Client: The target is a DUF1488 family protein from Bordetella: MFDETARFSPNPKGVAFAFDDRGGDPCVGWVSVDALAELMGKDLSQSEALAAYEKHFCRIHAIVERKISVSQGSRVFVEDLFGA

The starting nanobody, numbered sequentially like the target, is: QVQLVESGGGSVQAGGSLRLSCAASGSISGIFALGWFRQAPGKEREGVAALIRLIGFTYYADSVKGRFTVSLDNAKNTVYLQMNSLKPEDTALYYCAASTEFVYKMGSAKEYDYWGQGTQVTVSA

Predicted complex (target, then binder):
Amino acid sequence: MFDETARFSPNPKGVAFAFDDRGGDPCVGWVSVDALAELMGKDLSQSEALAAYEKHFCRIHAIVERKISVSQGSRVFVEDLFGA
Amino acid sequence: QVQLVESGGGSVQAGGSLRLSCAASGSISGIFALGWFRQAPGKEREGVAALIRLIGFTYYADSVKGRFTVSLDNAKNTVYLQMNSLKPEDTALYYCAASTEFVYKMGSAKEYDYWGQGTQVTVSA
């Protein structure tokens, strides 16, 4: 899924993206490079991290929606790939 | 620690323009987000405009979209709020705010750790 909002974030290191929450409020999401590397099974360059985010868009956004629903924020870490 | 100092407030007639400045100093390398908030008497503090420092995401309240522009001069560590087409309902104390942690909702005051003292903007009819 192409997402023109997606940008490499050097601090914290990951891919940042914009989305609207269920109430329509503009929000910021983020997924770590380490989580993206886990999804791809290899270390990633900056451009590869952006591509990995787009490839796994639906899974990353599903995790964000789940975390928001339990007040755990909008950041996706490696451990979030293995939850529920 | 981050210190924030606002300037540029004042009185202006409706339809006029002002530019607010907020100079950041201290441990500024860790700043994730910078924003402008305002509070009119008897009202809660509300988000006006904000940006994510290194990735350039911006937020604007619906009431100011198309009239206000937030920007950052990284060389001066200064965030600006250009306010055009000012209305009497823009009258408020304007605060600069910063977060050194991840910000989820850019317009939510709860997300920001550091605050300036505020600068008054008064817009007369």

Consultant: All structures and effects here are computed predictions, with no binding measurements behind them.

Client: What does I55A do? Binder I55, in CDR2, rests against target R7 and S9.

Consultant: Predicted affinity decreases. A55 makes a backbone hydrogen bond to target R7 but loses the side-chain packing, probably because a methyl group cannot cover that stretch of strand. The starting design remains the parent, the one to beat.

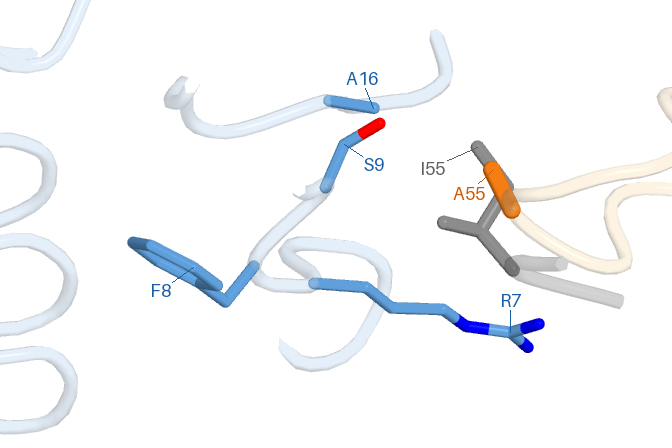
I55A beside target R7, S9 and A16, with the old side chain gray, the new one orange and target residues blue. Throughout, dashed lines are the polar contacts of just the one model drawn; a bond that most other predictions lack is treated as absent in the text.

Client: How about V103I/Y104T in CDR3? V103 grazes target V28, while Y104 contacts target C27, I68 and S74 and pairs backbones with V28.

Consultant: This variant increases predicted affinity and becomes the parent. T104 keeps the tyrosine's contacts and adds a hydrogen bond to target S74, while I103 only brushes V28 and S74. Threonine suits strand-like pairing and holds its hydroxyl near the backbone, which may explain the gain, though neither swap is isolated.

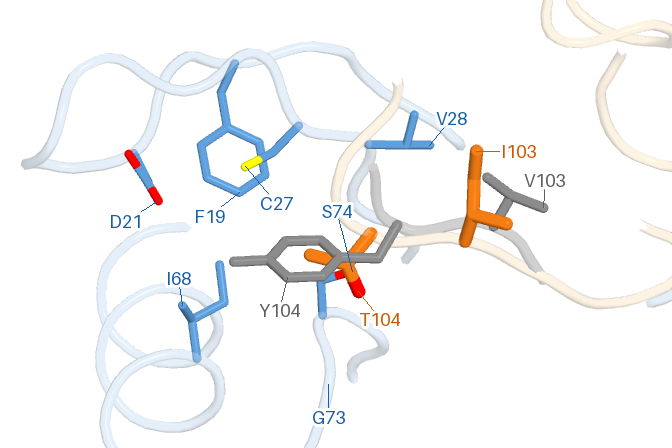
V103I/Y104T with target C27, V28, I68 and S74.

Client: And L54I? Binder L54 has no stable contact with the target.

Consultant: Predicted affinity decreases sharply, so leucine stays. I54 meets target R7, but the binder shifts, and its F57 loses target T5, R7 and A16. Branching next to the backbone may disturb the shape of CDR2.

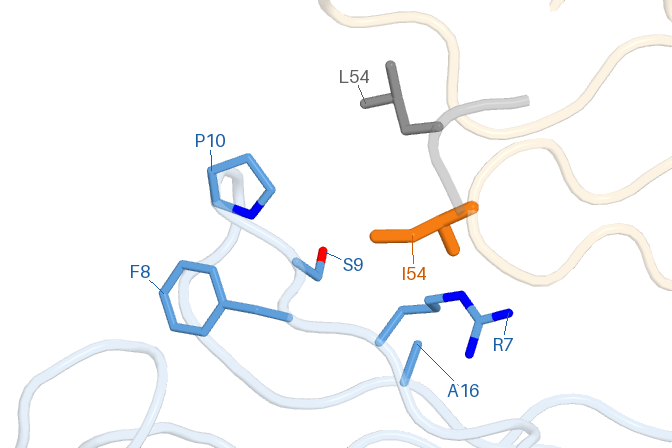
L54I near target R7, S9 and P10.

Client: What happens with I103E, given that I103 only skims target V28 and S74?

Consultant: There is a large decrease in predicted affinity, and the model cannot place the binder with confidence. Such light contacts don't explain that. A charge might be costly here or unsettle CDR3, and the parent keeps I103.

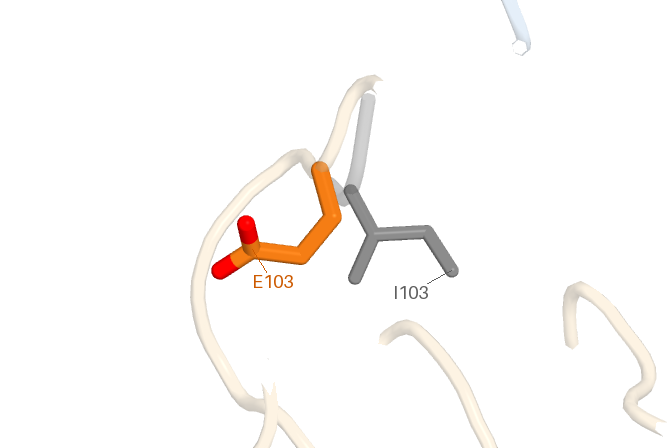
I103E, with no target residue close enough to show.

Client: Take I55D/M106F. I55 lies against target R7, S9 and A16. M106 touches target V28 and forms a backbone hydrogen bond with P26.

Consultant: The pair decreases predicted affinity steeply and is dropped. F106 keeps the bond and covers target P26, C27 and V28, but D55 has only a backbone bond to R7, with no salt bridge. Lost packing at 55 is a plausible cause, as with alanine, though the phenylalanine may contribute.

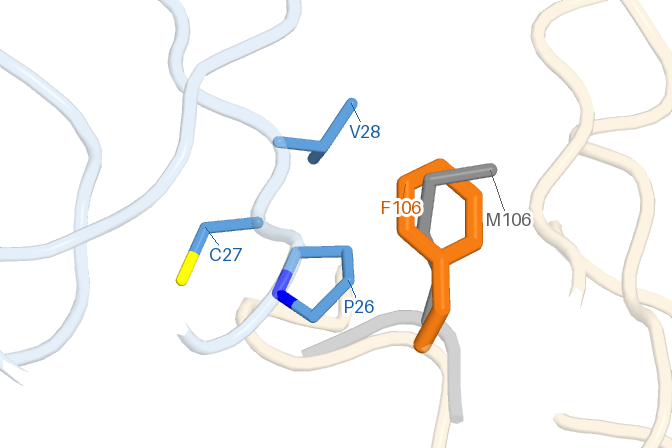
M106F, from I55D/M106F, with target P26, C27 and V28.

Client: What about M106I, starting from those same contacts with target P26 and V28?

Consultant: Predicted affinity increases, making this the new parent. I106 holds the backbone bond and packs against target P26, C27 and V28. CDR2 adjusts too: L54 gains target S9 and I55 gains F17, while F57 gives up R7, A16 and F17. A compact, branched side chain probably fits this strand edge better than flexible methionine.

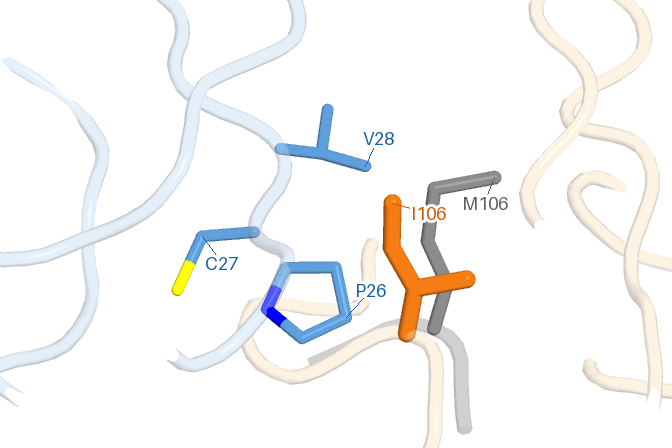
M106I with target P26, C27 and V28.

Client: Does R53K matter? Binder R53 makes no lasting target contact.

Consultant: Predicted affinity is essentially unchanged. Lysine makes no lasting contact either and keeps the positive charge, so the target likely sees little difference. R53 stays.

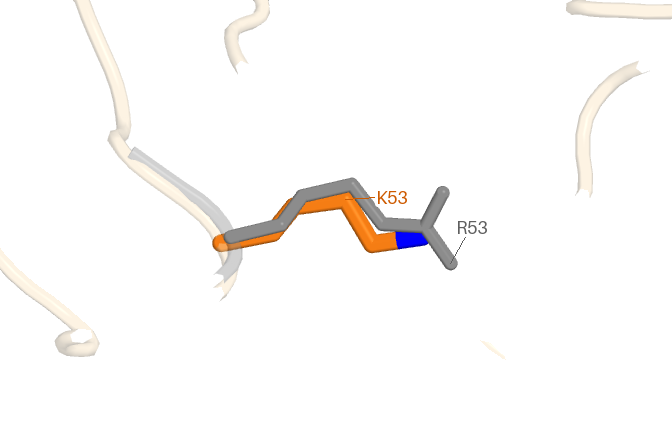
R53K, with no target residue near enough to be drawn.

Client: Consider F57Y/K105Y. F57 touches target T5 and A18, and K105 forms salt bridges with target D21 and D25 while lying against D25 and C27.

Consultant: Predicted affinity holds about level, and the parent stands. Y57 keeps target A18 but loses T5. Y105 hydrogen-bonds to target D21 and packs against D21, D25 and C27. That may compensate for the salt bridges, although the two swaps could also offset each other.

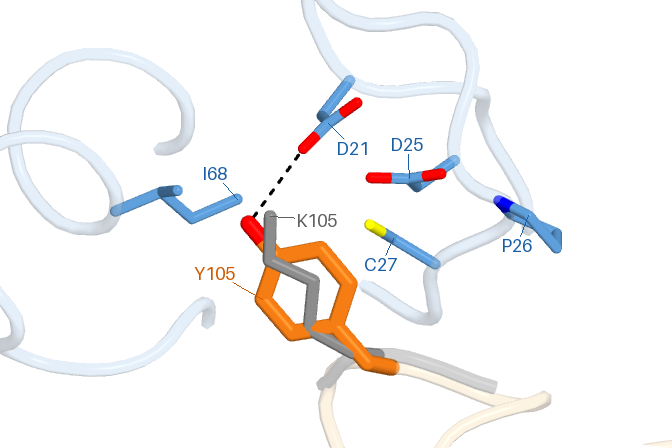
K105Y, from F57Y/K105Y, with target D21, D25 and C27.

Client: What of I52V/L54S? I52 sits against target V28, and L54 against target S9.

Consultant: Together they decrease predicted affinity, so neither is kept. V52 hardly reaches target V28, S54 has no stable contact, and binder I106 loses its bond and packing with target P26. Shrinking both side chains may loosen the fit, but their shares can't be separated.

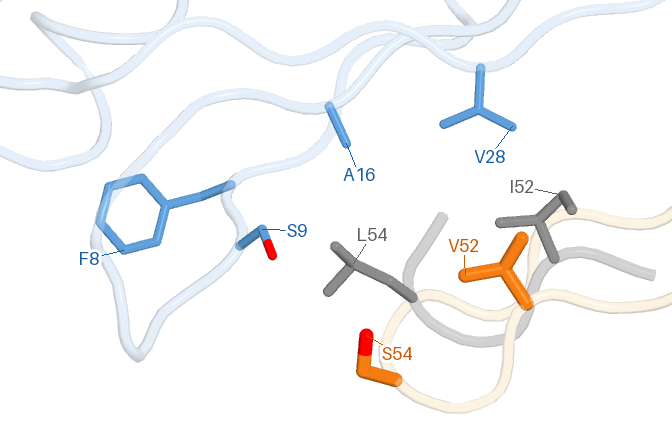
I52V/L54S with target S9, A16 and V28.

Client: How does I55Y/G107I fare? I55 contacts target R7, A16, F17 and A18, and G107 just grazes target P26.

Consultant: Here predicted affinity increases, and both swaps enter the parent. Y55 makes a backbone hydrogen bond to target R7 and spreads over S9, A16, V28 and W30. I107 packs against target P26, and binder F57 regains target R7, A16 and F17. Both swaps plausibly bury more nonpolar surface, so neither gets sole credit.

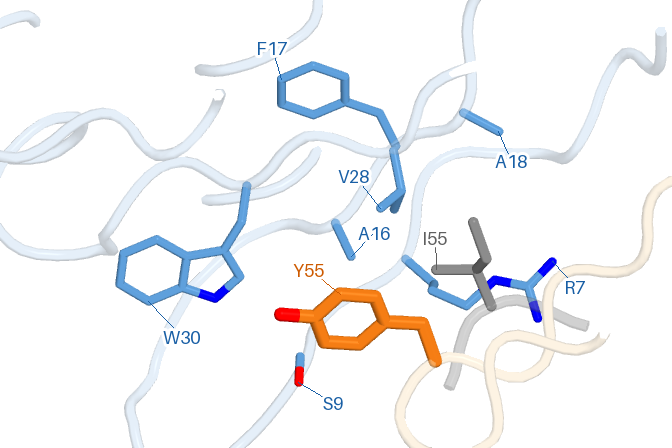
I55Y, from I55Y/G107I, with target R7, S9, A16, V28 and W30.

Client: And F102D/I107F? F102 covers target V28, G29, S74 and R75, while I107 leans on target P26.

Consultant: The result is a decrease in predicted affinity, leaving the parent as it is. D102 forms a salt bridge with target R75 but loses the other three partners, and F107 still meets P26. An ion pair may not repay the cost of removing water from aspartate, though the ring at 107 could also be responsible.

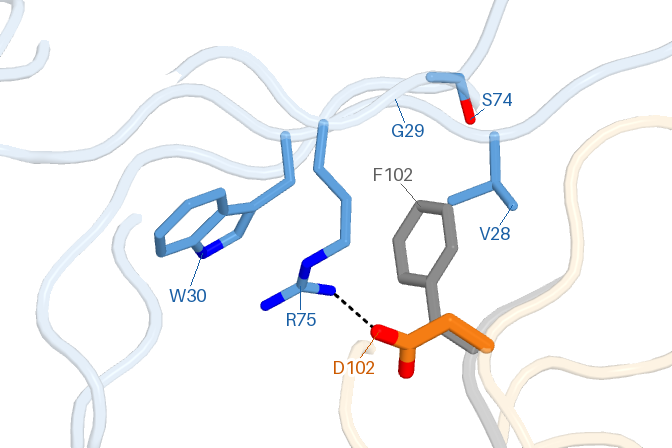
F102D, from F102D/I107F, with target V28, G29, S74 and R75.

Client: What does G56Y/I106W give? G56 lightly touches target E4 and R7. I106 has its backbone bond to target P26 and packs against P26 and V28.

Consultant: Predicted affinity decreases greatly, and both are discarded. Y56 finds no stable partner, W106 loses the bond and target V28, and binder I107 comes off P26. Tryptophan may be too bulky for the strand edge, and replacing glycine may strain CDR2.

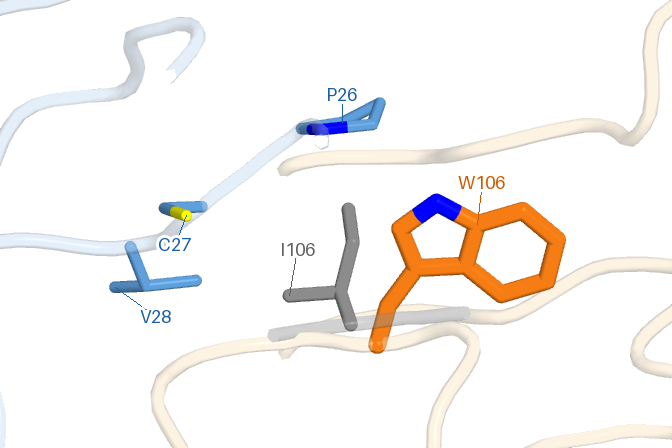
I106W, from G56Y/I106W, with target P26, C27 and V28.

Client: What about Y59M, where the tyrosine rests on target F2 and P26?

Consultant: That swap decreases predicted affinity, so Y59 remains. M59 reaches target A18, P26 and C27 but leaves F2. Binder F102 also loses target S74, and I106 its packing on P26. A flat ring probably seats better against phenylalanine and proline than a flexible chain does.

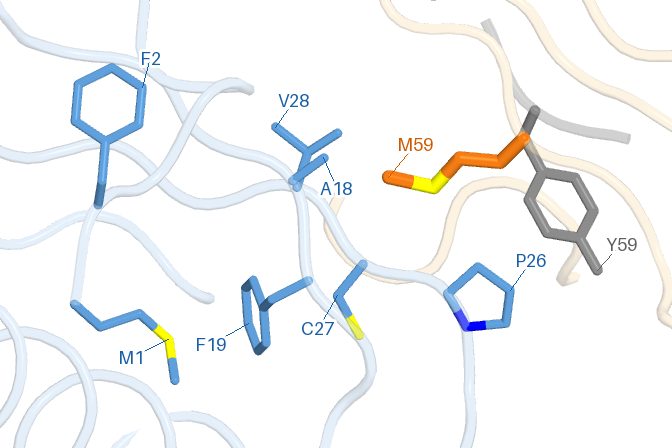
Y59M with target F2, A18, P26 and C27.

Client: How does F57N turn out? F57 spans target E4, R7, A16, F17, A18 and V28.

Consultant: A steep decrease in predicted affinity rules it out. N57 offers only a hydrogen bond to the backbone of target T5, and binder F102 and K105 shed contacts too. A small amide likely cannot replace a ring over this broad, largely nonpolar patch.

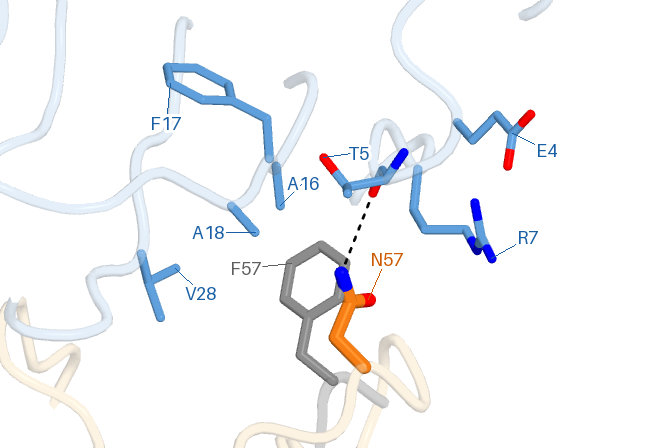
F57N with target E4, T5, R7, A16, F17, A18 and V28.

Client: What happens with F102I? The phenylalanine lies across target V28, G29, S74 and R75.

Consultant: Predicted affinity barely moves, and F102 is retained. I102 packs only against target R75, while binder G56 gains a backbone bond to target R7. The ring's wider coverage seems dispensable, which suggests lost packing alone doesn't explain the aspartate variant.

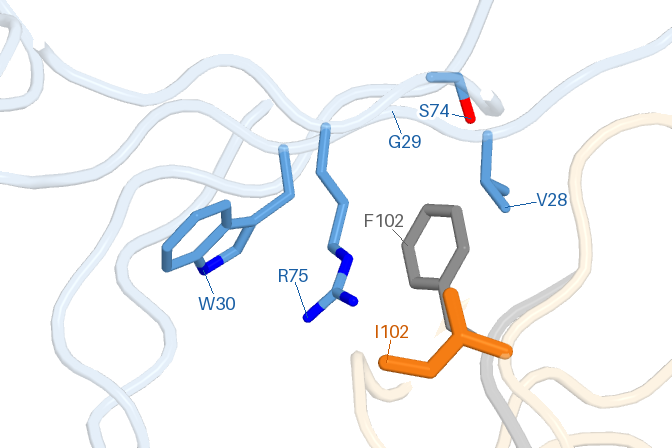
F102I with target V28, G29, S74 and R75.

Client: Take I106M/I107G, which restores the starting residues there. Both isoleucines contact target P26, and I106 also bonds to its backbone and touches V28.

Consultant: Predicted affinity decreases markedly, so the isoleucines stay. The binder shifts, neither M106 nor G107 holds a stable contact, and binder Y55 moves off target S9 and A16 toward T5. Since methionine and glycine sat in the earlier I55 designs, Y55 may depend on this CDR3 anchor to seat well.

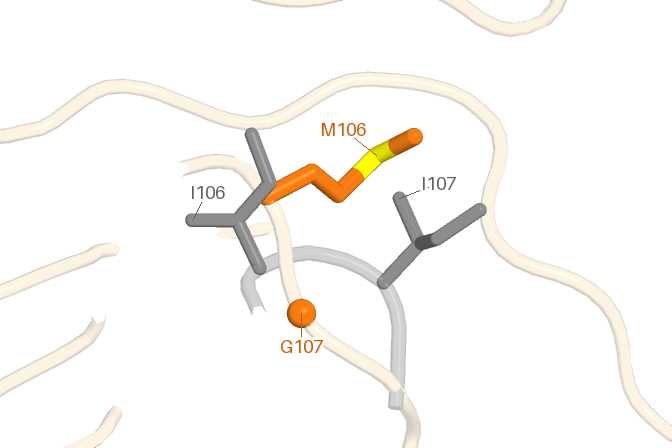
I106M/I107G, with the parent overlaid on the variant's pose and no target residue close enough to show.

Client: And Y55H/F57S? Y55 has a backbone bond to target R7 and covers S9, A16, V28 and W30. F57 spans target E4, R7, A16, F17, A18 and V28.

Consultant: This brings a large decrease in predicted affinity and isn't adopted. H55 touches only target R7 and S9, and S57 merely brushes R7. Both smaller, polar residues leave the nonpolar patch, and F57N suggests that losing the ring at 57 could alone do much of the harm.

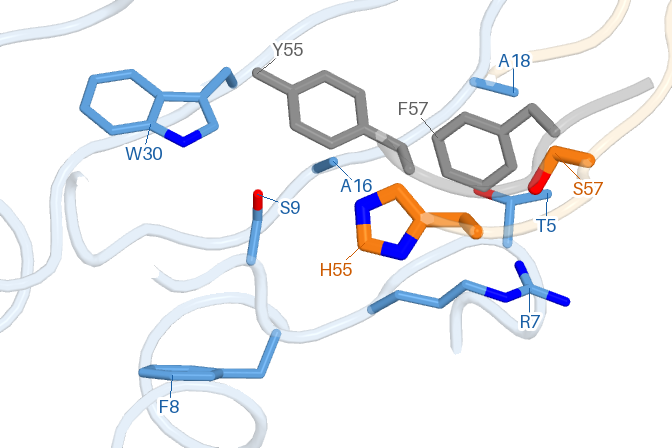
Y55H/F57S with target R7, S9, A16, A18 and W30.

Client: What does L54H do? L54 now only skims target S9.

Consultant: Predicted affinity stays much the same, as does the parent. H54 hydrogen-bonds to the backbone of target N11, without evident benefit. Like leucine, histidine doesn't branch at its first side-chain carbon, which may be why it is tolerated where isoleucine is not.

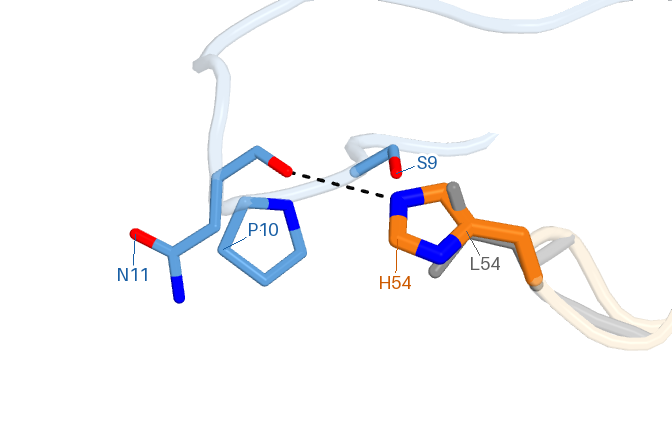
L54H with target S9, P10 and N11.

Client: How about Y55F/I106D? Y55 has its backbone bond to target R7 and packs against S9, A16, V28 and W30. I106 bonds to target P26 and packs against P26 and V28.

Consultant: Predicted affinity decreases heavily, and no reliable pose emerges, so the parent stands. A charge against the nonpolar strand edge is a likelier culprit than the missing hydroxyl at 55, but neither swap is seen alone.

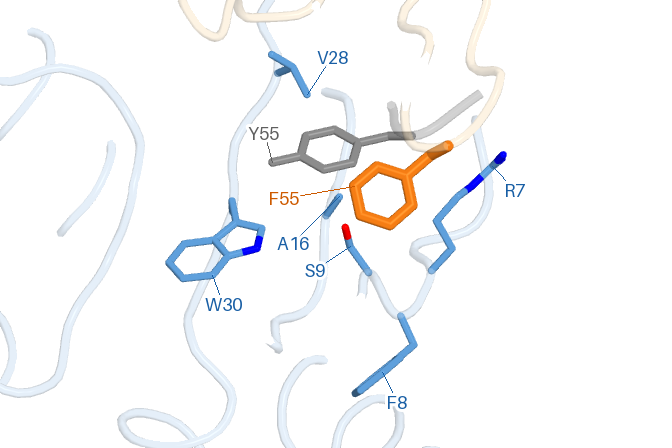
Y55F, from Y55F/I106D, overlaid on the parent's pose with target R7, S9, A16, V28 and W30.

Client: Which design comes out best overall?

Consultant: The one carrying I55Y/V103I/Y104T/M106I/G107I. Its predicted affinity is far above that of the starting design, and its interface is modelled with confidence.

Its sequence is: QVQLVESGGGSVQAGGSLRLSCAASGSISGIFALGWFRQAPGKEREGVAALIRLYGFTYYADSVKGRFTVSLDNAKNTVYLQMNSLKPEDTALYYCAASTEFITKIISAKEYDYWGQGTQVTVSA

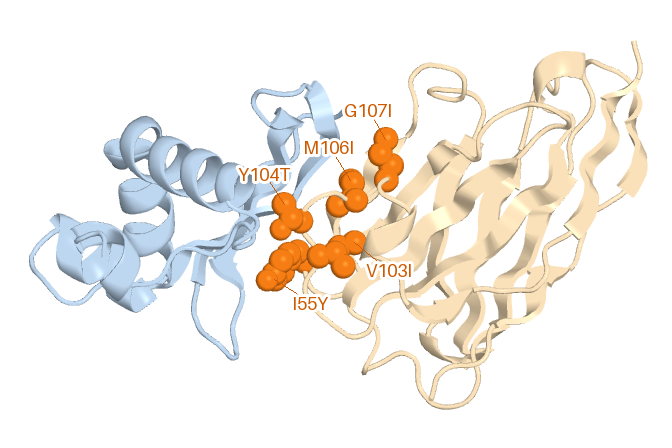
The final complex, with the target pale blue, the binder pale orange and the side chains that differ from the start as orange spheres.

Client: So what does this target want from a binder?

Consultant: The predictions favor a CDR3 that pairs with the target's strand edge, with binder 104 bonding to the backbone of target V28 and binder 106 to that of P26. Isoleucine is preferred at 106. Threonine at 104, which bonds to target S74, and isoleucine at 107, against target P26, each belong to a favorable pair of swaps. Binder K105 meets target D21 and D25, though tyrosine may serve, and 102 accepts phenylalanine or isoleucine beside target R75.

In CDR2, they favor large, mostly nonpolar side chains: Y55 reaching target V28 and W30, an aromatic ring at 57 over target A16, F17 and A18, and Y59 against target F2 and P26.

They argue against small or strongly polar residues at 55 and 57, isoleucine at 54 and glutamate at 103. Variants with an acidic or bulky aromatic residue at 106 also fare poorly, although always alongside another swap. Across these predictions, a new hydrogen bond or salt bridge seldom makes up for lost nonpolar packing.